User: A phenylalanine in a loop, flanked by a helix and a strand, marks this site on a dihydroneopterin aldolase/epimerase domain-containing protein from Bradyrhizobium.

The target is: MLKEALMNIMQPDNVIVKLRNVVVEASCGIHPWEQFPQRPNKLSIDVTLFAPLDKRRLKDFGYVDYDHIRTFLKSFPSRPHTPLLETLLDEIVDQCFVDKRVEACSVSILKLNIFNETEAAGVEVFRTRAQWK

The starting minibinder, 64 residues long, is: GNPYPIIESVEVRREGAAWLVRMRLRSRKTGGRRPALDFLVATRAEADEIASTKREKRRDLEAQ

How do they meet?

Expert: All structures and effects here come from comparing computed predictions, with nothing measured. The binder's third strand pairs with the backbone of target Ile16 and Lys18. Its Tyr4, Pro5, Ile7, Met23 and Leu25 gather around target Phe61, and its helix lies along that residue's loop. Residues belong to the binder unless marked as the target's.

User: If p.Ile7Ala/p.Leu37Lys were made, would you expect a stronger or weaker binder?

Expert: Much weaker. In the starting design, Ile7 rests on target Phe61 and Leu37 on target Tyr66. The variant has no reliable pose. Shrinking one hydrophobic strand residue and charging the other could both spoil packing against these rings.

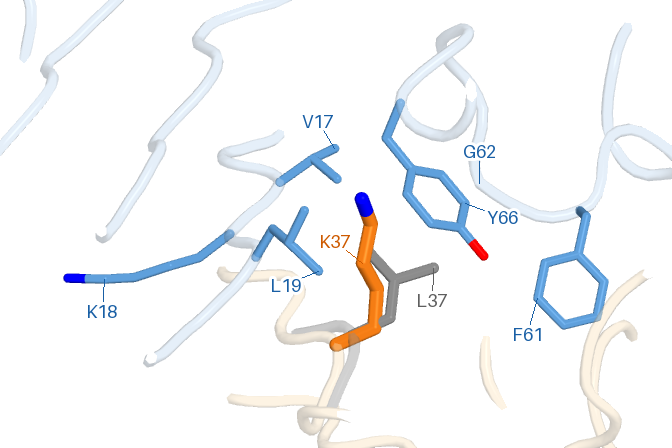
Overlaid on the earlier pose, p.Leu37Lys appears near target Phe61 and Tyr66, with the old side chain gray, the new orange and target residues blue. In every panel, a dashed line is a polar contact in that particular model; the text counts only contacts that most of the models share.

User: Say whether p.Asp38Met/p.Thr43Leu/p.Glu46His raises predicted binding.

Expert: It doesn't; it lowers it sharply. Asp38 forms a salt bridge with target Arg20, which methionine cannot do. Thr43 grazes target Pro12, while Glu46 hydrogen-bonds to the backbone of target Asp13. The variant's placement is uncertain, and no single change can be blamed.

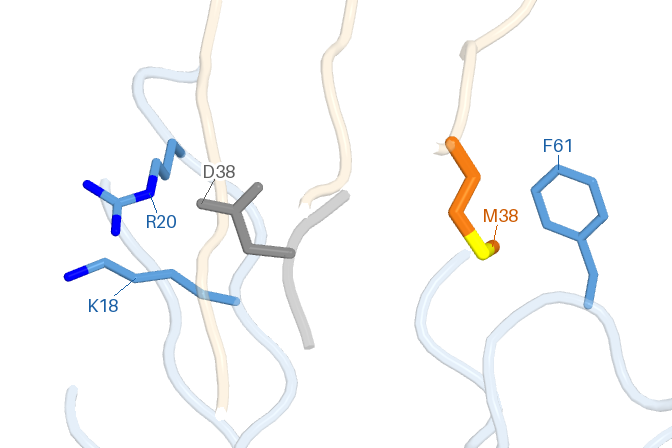
The earlier pose frames p.Asp38Met beside target Lys18 and Arg20.

User: Is predicted binding lower or higher after p.Ala42Leu/p.Thr53Tyr?

Expert: Lower. Loop residue Ala42 sits against target Met10 and Gln11, and helical Thr53 against target Leu58. Both replacements are larger and may crowd their neighbours, though there is no dependable pose to check.

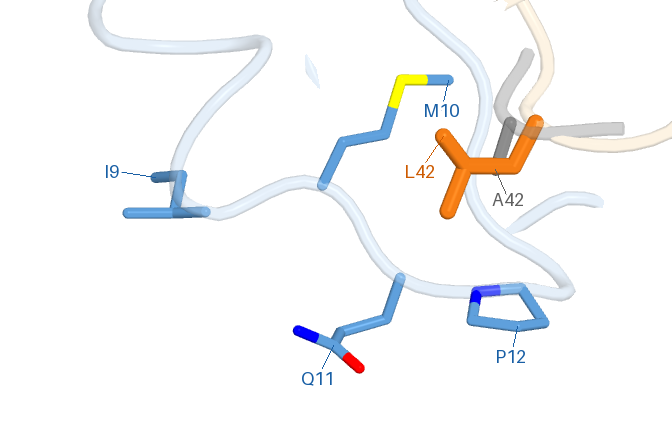
Target Met10, Gln11 and Pro12 accompany p.Ala42Leu.

User: Would you expect p.Phe39Thr to give a stronger or weaker binder?

Expert: Much weaker. From the pairing strand, Phe39 reaches target Val15, Val17, Gly62 and Tyr63. With threonine, no convincing pose emerges. A small polar group probably cannot fill the space between these target segments as the ring does.

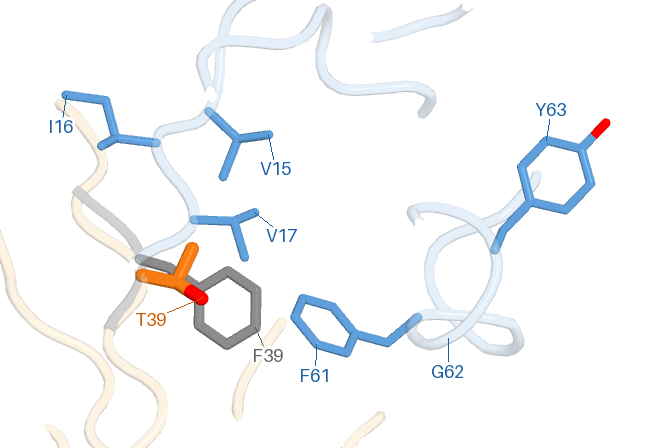
Here p.Phe39Thr appears with target Val15, Val17, Gly62 and Tyr63.

User: Say whether p.Val41Pro/p.Lys54Met raises modelled binding.

Expert: It doesn't; it lowers it greatly. Val41 touches target Val15, and Lys54 hydrogen-bonds to the backbone of target Asp60 and Phe61. The new arrangement is unresolved, but proline may distort the strand, and methionine lacks lysine's hydrogen-bonding tip.

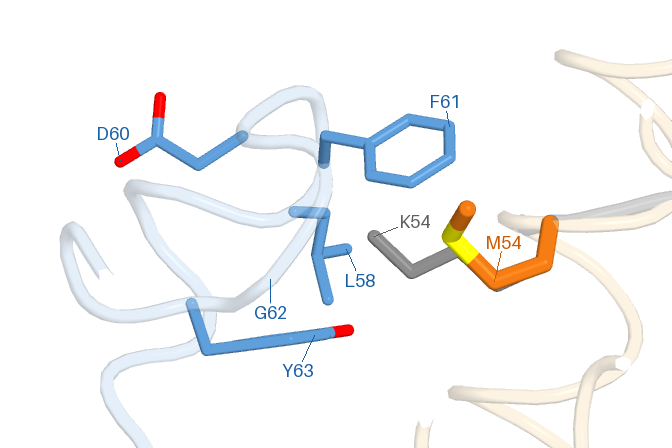
Superimposed on the earlier pose, p.Lys54Met lies near target Asp60 and Phe61.

User: Is computed binding lower or higher after p.Ser27Asp?

Expert: Higher. Loop residue Ser27 has no consistent partner, whereas aspartate forms a salt bridge with Arg70 on the target's helix. That charge pairing plausibly explains the gain. This variant becomes the working design.

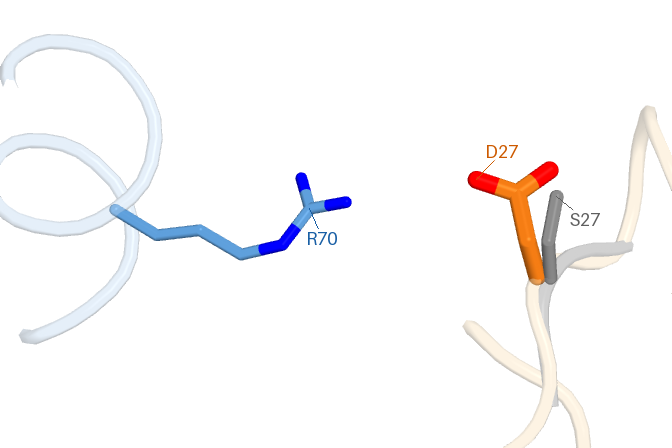
Target Arg70 is shown with p.Ser27Asp.

User: If p.Leu37Met were added, would the predicted binder be stronger or weaker?

Expert: Weaker. Leucine leans on target Tyr66; methionine instead meets target Val15, Val17 and Gly62. The binder shifts, and Pro35 leaves target Val22. Since both side chains are hydrophobic, leucine's branched shape seems to matter.

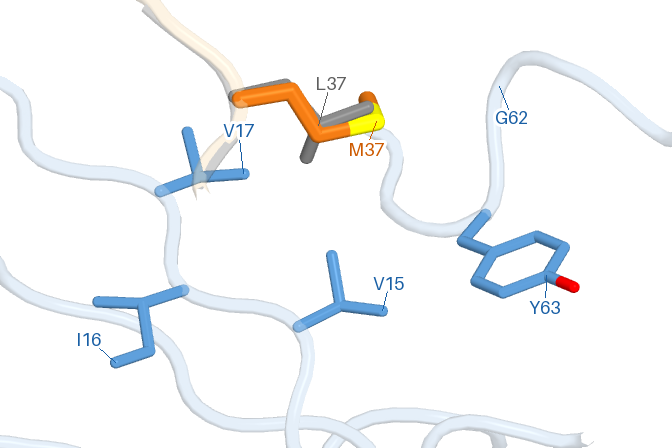
With the old binder laid onto the new pose, p.Leu37Met appears by target Val15, Val17 and Gly62.

User: Say whether p.Met23Glu/p.Arg34Ile/p.Thr53Ala raises predicted binding.

Expert: It does, and all three changes carry forward. Ile34 keeps the loop against target Arg70 without arginine's like charge, though it gives up a salt bridge to target Asp67. Ala53 retains target Leu58 but loses target Lys59. Position 23, Pro5 and Ile7 leave target Phe61, while Asn2 gains a hydrogen bond to target Thr71. Reduced repulsion may help, but no change is isolated.

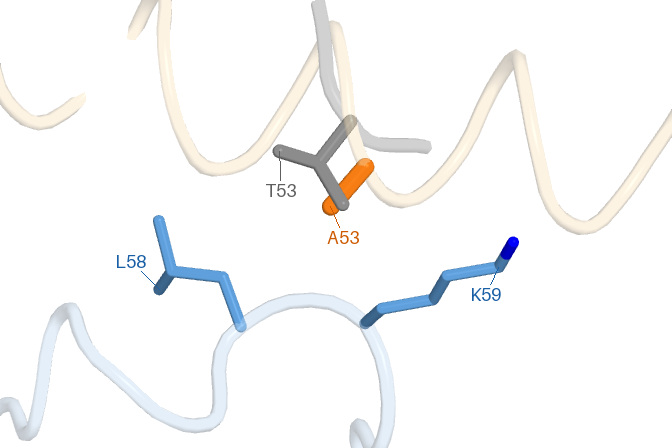
Target Leu58 and Lys59 are drawn beside p.Thr53Ala.

User: Is modelled binding lower or higher after p.Asp27Glu/p.Phe39Val?

Expert: Lower. In the working design Asp27 now only brushes target Lys74, as does its replacement. Val39 touches target Tyr63 instead of target Val15 and Val17. Losing the ring is the likelier cause, consistent with the threonine variant.

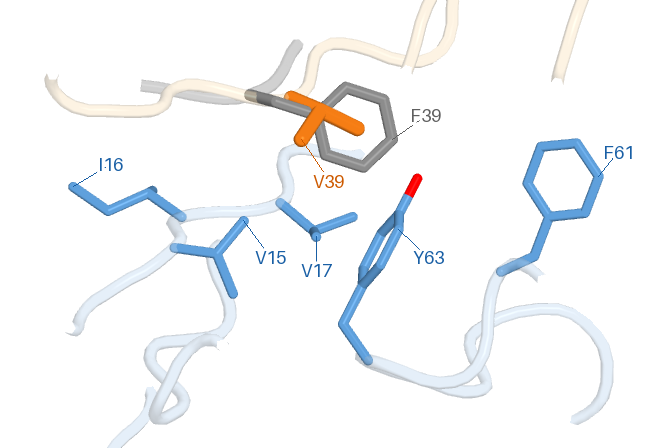
This view shows p.Phe39Val with target Val15, Val17 and Tyr63.

User: With p.Thr43Phe/p.Ala53Leu, would you predict a stronger or weaker binder?

Expert: Far weaker. Thr43 only skims target Pro12, and Ala53 fits against target Leu58. The variant cannot be placed reliably. Added bulk may be the trouble, as in the variant containing Tyr53, but neither tests that position alone.

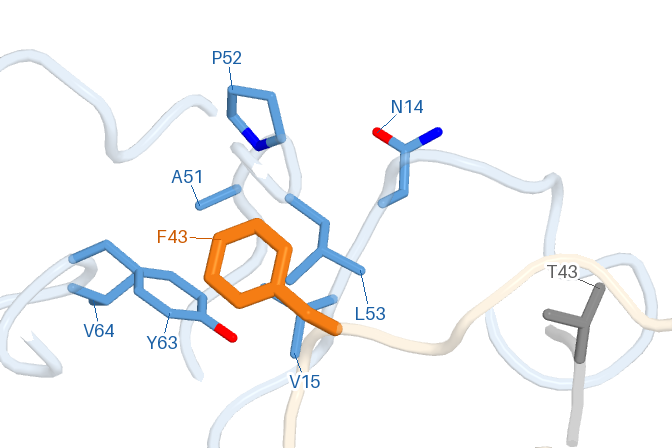
Set onto the earlier pose, p.Thr43Phe appears with target Asn14, Val15 and Leu53.

User: Say whether p.Val41Gly/p.Lys54Gly raises computed binding.

Expert: It doesn't; it lowers it steeply. Val41 contacts target Val15, and Lys54 now lies against target Phe61. Glycines remove both side chains and may loosen the strand and helix. No trustworthy pose remains.

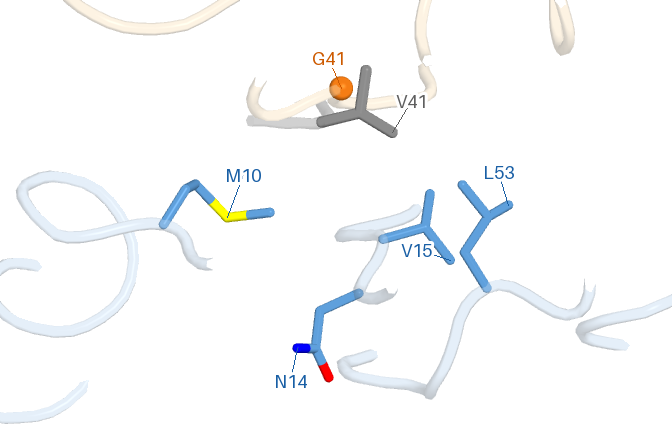
On the earlier pose, p.Val41Gly is shown near target Val15 and Leu53.

User: Is predicted binding lower or higher after p.Ala42Ser/p.Glu49Leu?

Expert: Much higher, making this the working design. Ser42 keeps target Met10 but drops target Gln11 and Pro12. Helical Glu49 contacts target Lys55 and Leu58, whereas leucine hardly reaches the latter. These local losses don't explain the gain. It may come from Asn2, which adds hydrogen bonds to target Tyr63 and Asp67.

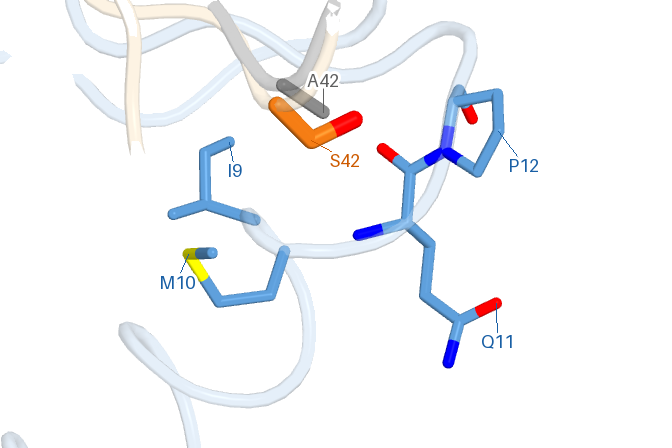
Target Met10, Gln11 and Pro12 appear alongside p.Ala42Ser.

User: If p.Asp38Leu/p.Lys54Leu were made, would you expect a stronger or weaker binder?

Expert: Much weaker. Leu38 preserves backbone pairing with target Lys18 and touches target Arg20, but the salt bridge is gone. Leu54 loses lysine's hydrogen bonds to the backbone of target Lys59 and Phe61, and Asn2 loses its new bonds. Hydrocarbon seems a poor substitute for charge in at least one position.

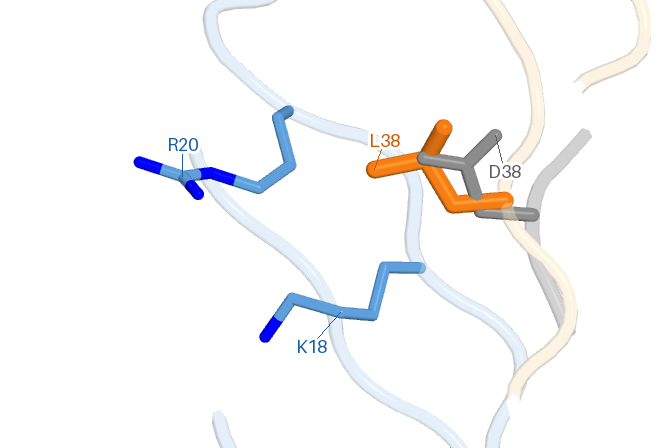
Here p.Asp38Leu is drawn with target Lys18 and Arg20.

User: Say whether p.Leu25Asp raises modelled binding.

Expert: It doesn't; it lowers it greatly. Leu25, on the second strand, covers target Tyr66. Aspartate instead pairs with target Arg70, and Asn2 loses its bonds to target Tyr63 and Asp67. The new salt bridge apparently cannot repay those losses.

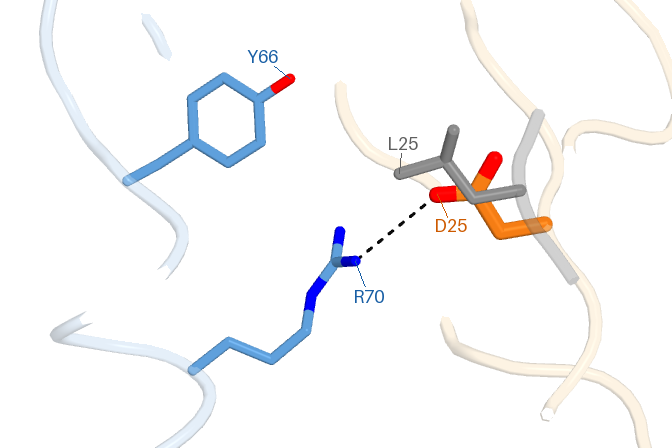
Target Tyr66 and Arg70 accompany p.Leu25Asp.

User: Is computed binding lower or higher after p.Ala17Ile/p.Leu49Val?

Expert: Far lower. Loop residue Ala17 has a glancing contact with target Met10 that isoleucine lacks, while Val49 engages target Leu58 more than leucine does. Neither explains such a drop, although Asn2 again loses bonds to the target's helix.

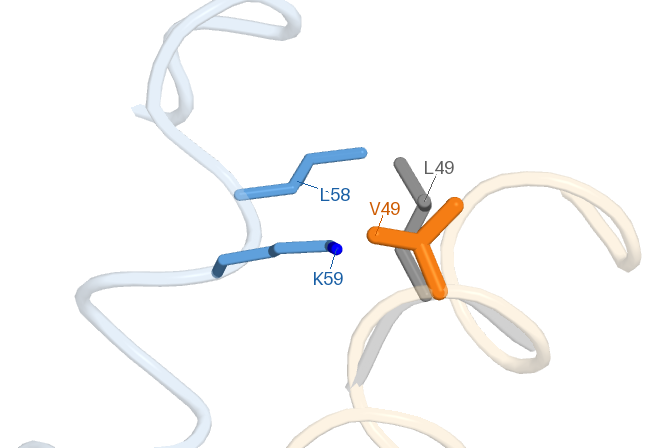
With the old binder overlaid on the new pose, p.Leu49Val appears near target Leu58 and Lys59.

User: Would you predict a stronger or weaker binder from p.Ala17Arg/p.Pro35Trp/p.Lys54Leu?

Expert: Much weaker. Arg17 finds no stable partner. Trp35 keeps target Arg70 and reaches target Leu19, but forfeits proline's contact with target Val22 and its backbone hydrogen bond to target Tyr66. Leu54 merely grazes target Tyr63, losing lysine's bonds to the target's loop. Any of these could contribute.

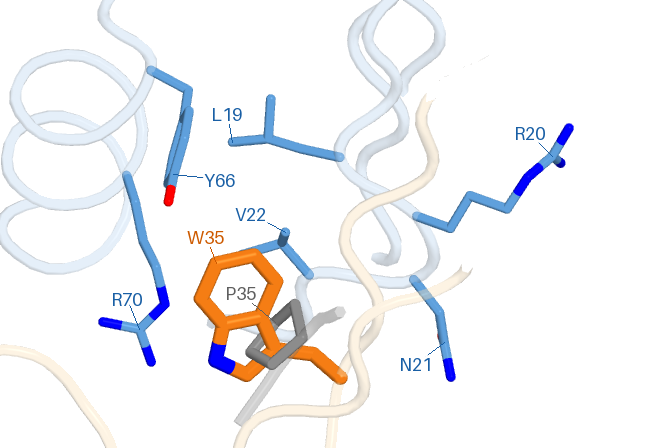
This close-up shows p.Pro35Trp with target Leu19, Val22, Tyr66 and Arg70.

User: Say whether p.Ile34Trp raises predicted binding.

Expert: It doesn't; predicted binding is flat. Tryptophan keeps isoleucine's contact with target Arg70 and adds target Tyr66, but Pro35 leaves target Arg70 and Leu37 leaves target Gly62. Gains and losses may cancel, and Ile34 stays.

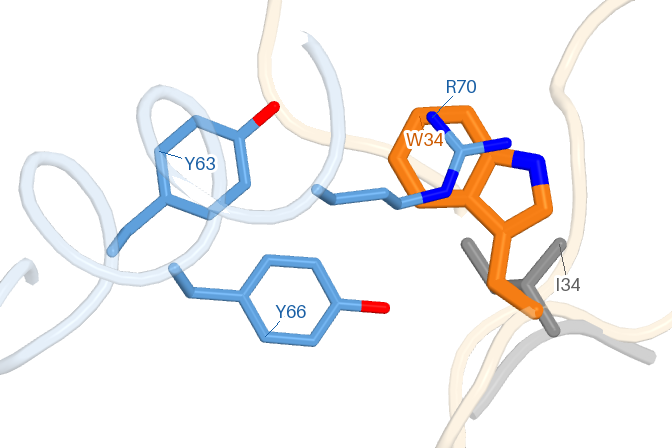
Target Tyr63, Tyr66 and Arg70 are shown around p.Ile34Trp.

User: Is modelled binding lower or higher after p.Lys57Ile?

Expert: Much lower. Helical Lys57 lies along target Lys59 and forms a salt bridge with target Asp60. Isoleucine scarcely reaches the former and cannot pair with the latter, suggesting that length and charge matter. Asn2 also loses hydrogen bonds.

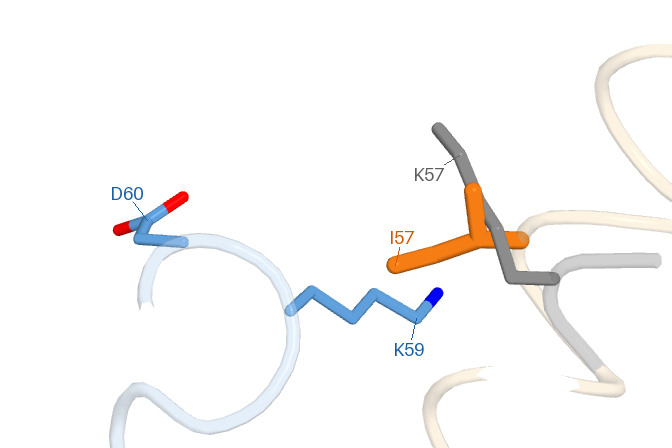
Here p.Lys57Ile appears beside target Lys59 and Asp60.

User: If p.Lys54Ala were made, would you expect a stronger or weaker binder?

Expert: Far weaker. Lysine donates hydrogen bonds to the backbone of target Lys59 and Phe61, while alanine makes no lasting contact. Asn2's bonds to target Tyr63 and Asp67 disappear too. This single change suggests that losing Lys54 also hurts the combined variants that replace it.

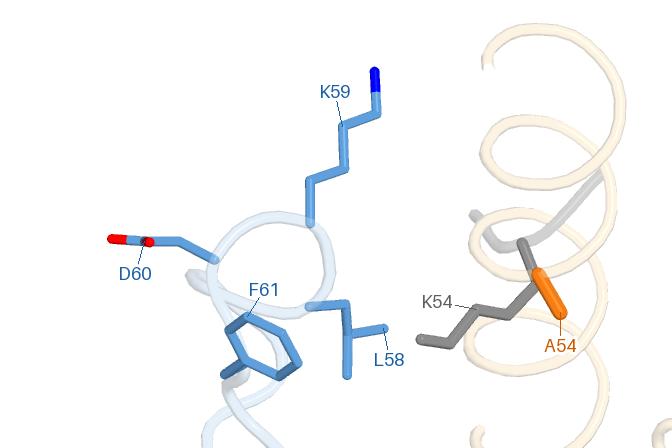
Target Lys59, Asp60 and Phe61 are drawn with p.Lys54Ala.

User: Which design is best overall?

Expert: The one carrying p.Met23Glu/p.Ser27Asp/p.Arg34Ile/p.Ala42Ser/p.Glu49Leu/p.Thr53Ala. It is predicted to bind far better than the start, with a confidently modelled interface.

Its sequence is: GNPYPIIESVEVRREGAAWLVRERLRDRKTGGRIPALDFLVSTRAEADLIASAKREKRRDLEAQ

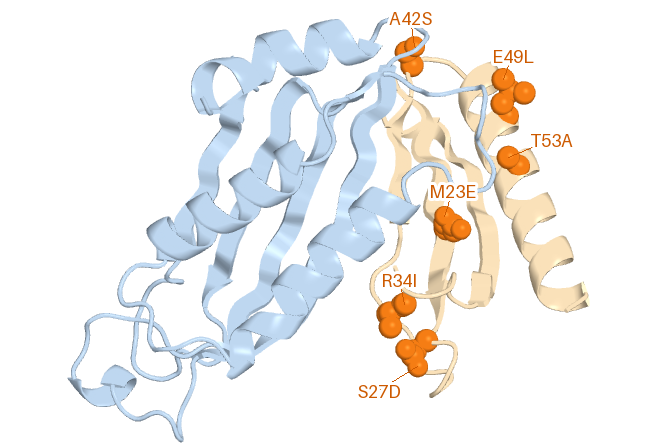
The whole final complex shows the target in pale blue, the binder in pale orange, and side chains differing from the start as orange spheres.

User: What does this target want from a binder?

Expert: The predictions favor a strand whose positions 38 and 40 pair with the backbone of target Lys18 and Ile16, with a branched leucine at 37 and an aromatic ring at 39. An acid at 38, facing target Arg20, and valine at 41 also look useful, though neither is tested alone.

Along the target's loop, they favor long, positive side chains: Lys54 for backbone hydrogen bonds and Lys57 for target Asp60. Against the target's helix, they favor hydrophobic Leu25 on target Tyr66 and a pose that lets Asn2 hydrogen-bond. Isoleucine and tryptophan serve comparably at 34. Aspartate helps at 27, although its salt bridge does not persist in the final design, and Ser42 and Leu49 are supported as a pair.

They argue against shrinking Phe39, replacing Lys54 or Lys57 with nonpolar residues, or trading Leu25's packing for a charge. More tentatively, they disfavor added bulk at 42, 43 and 53.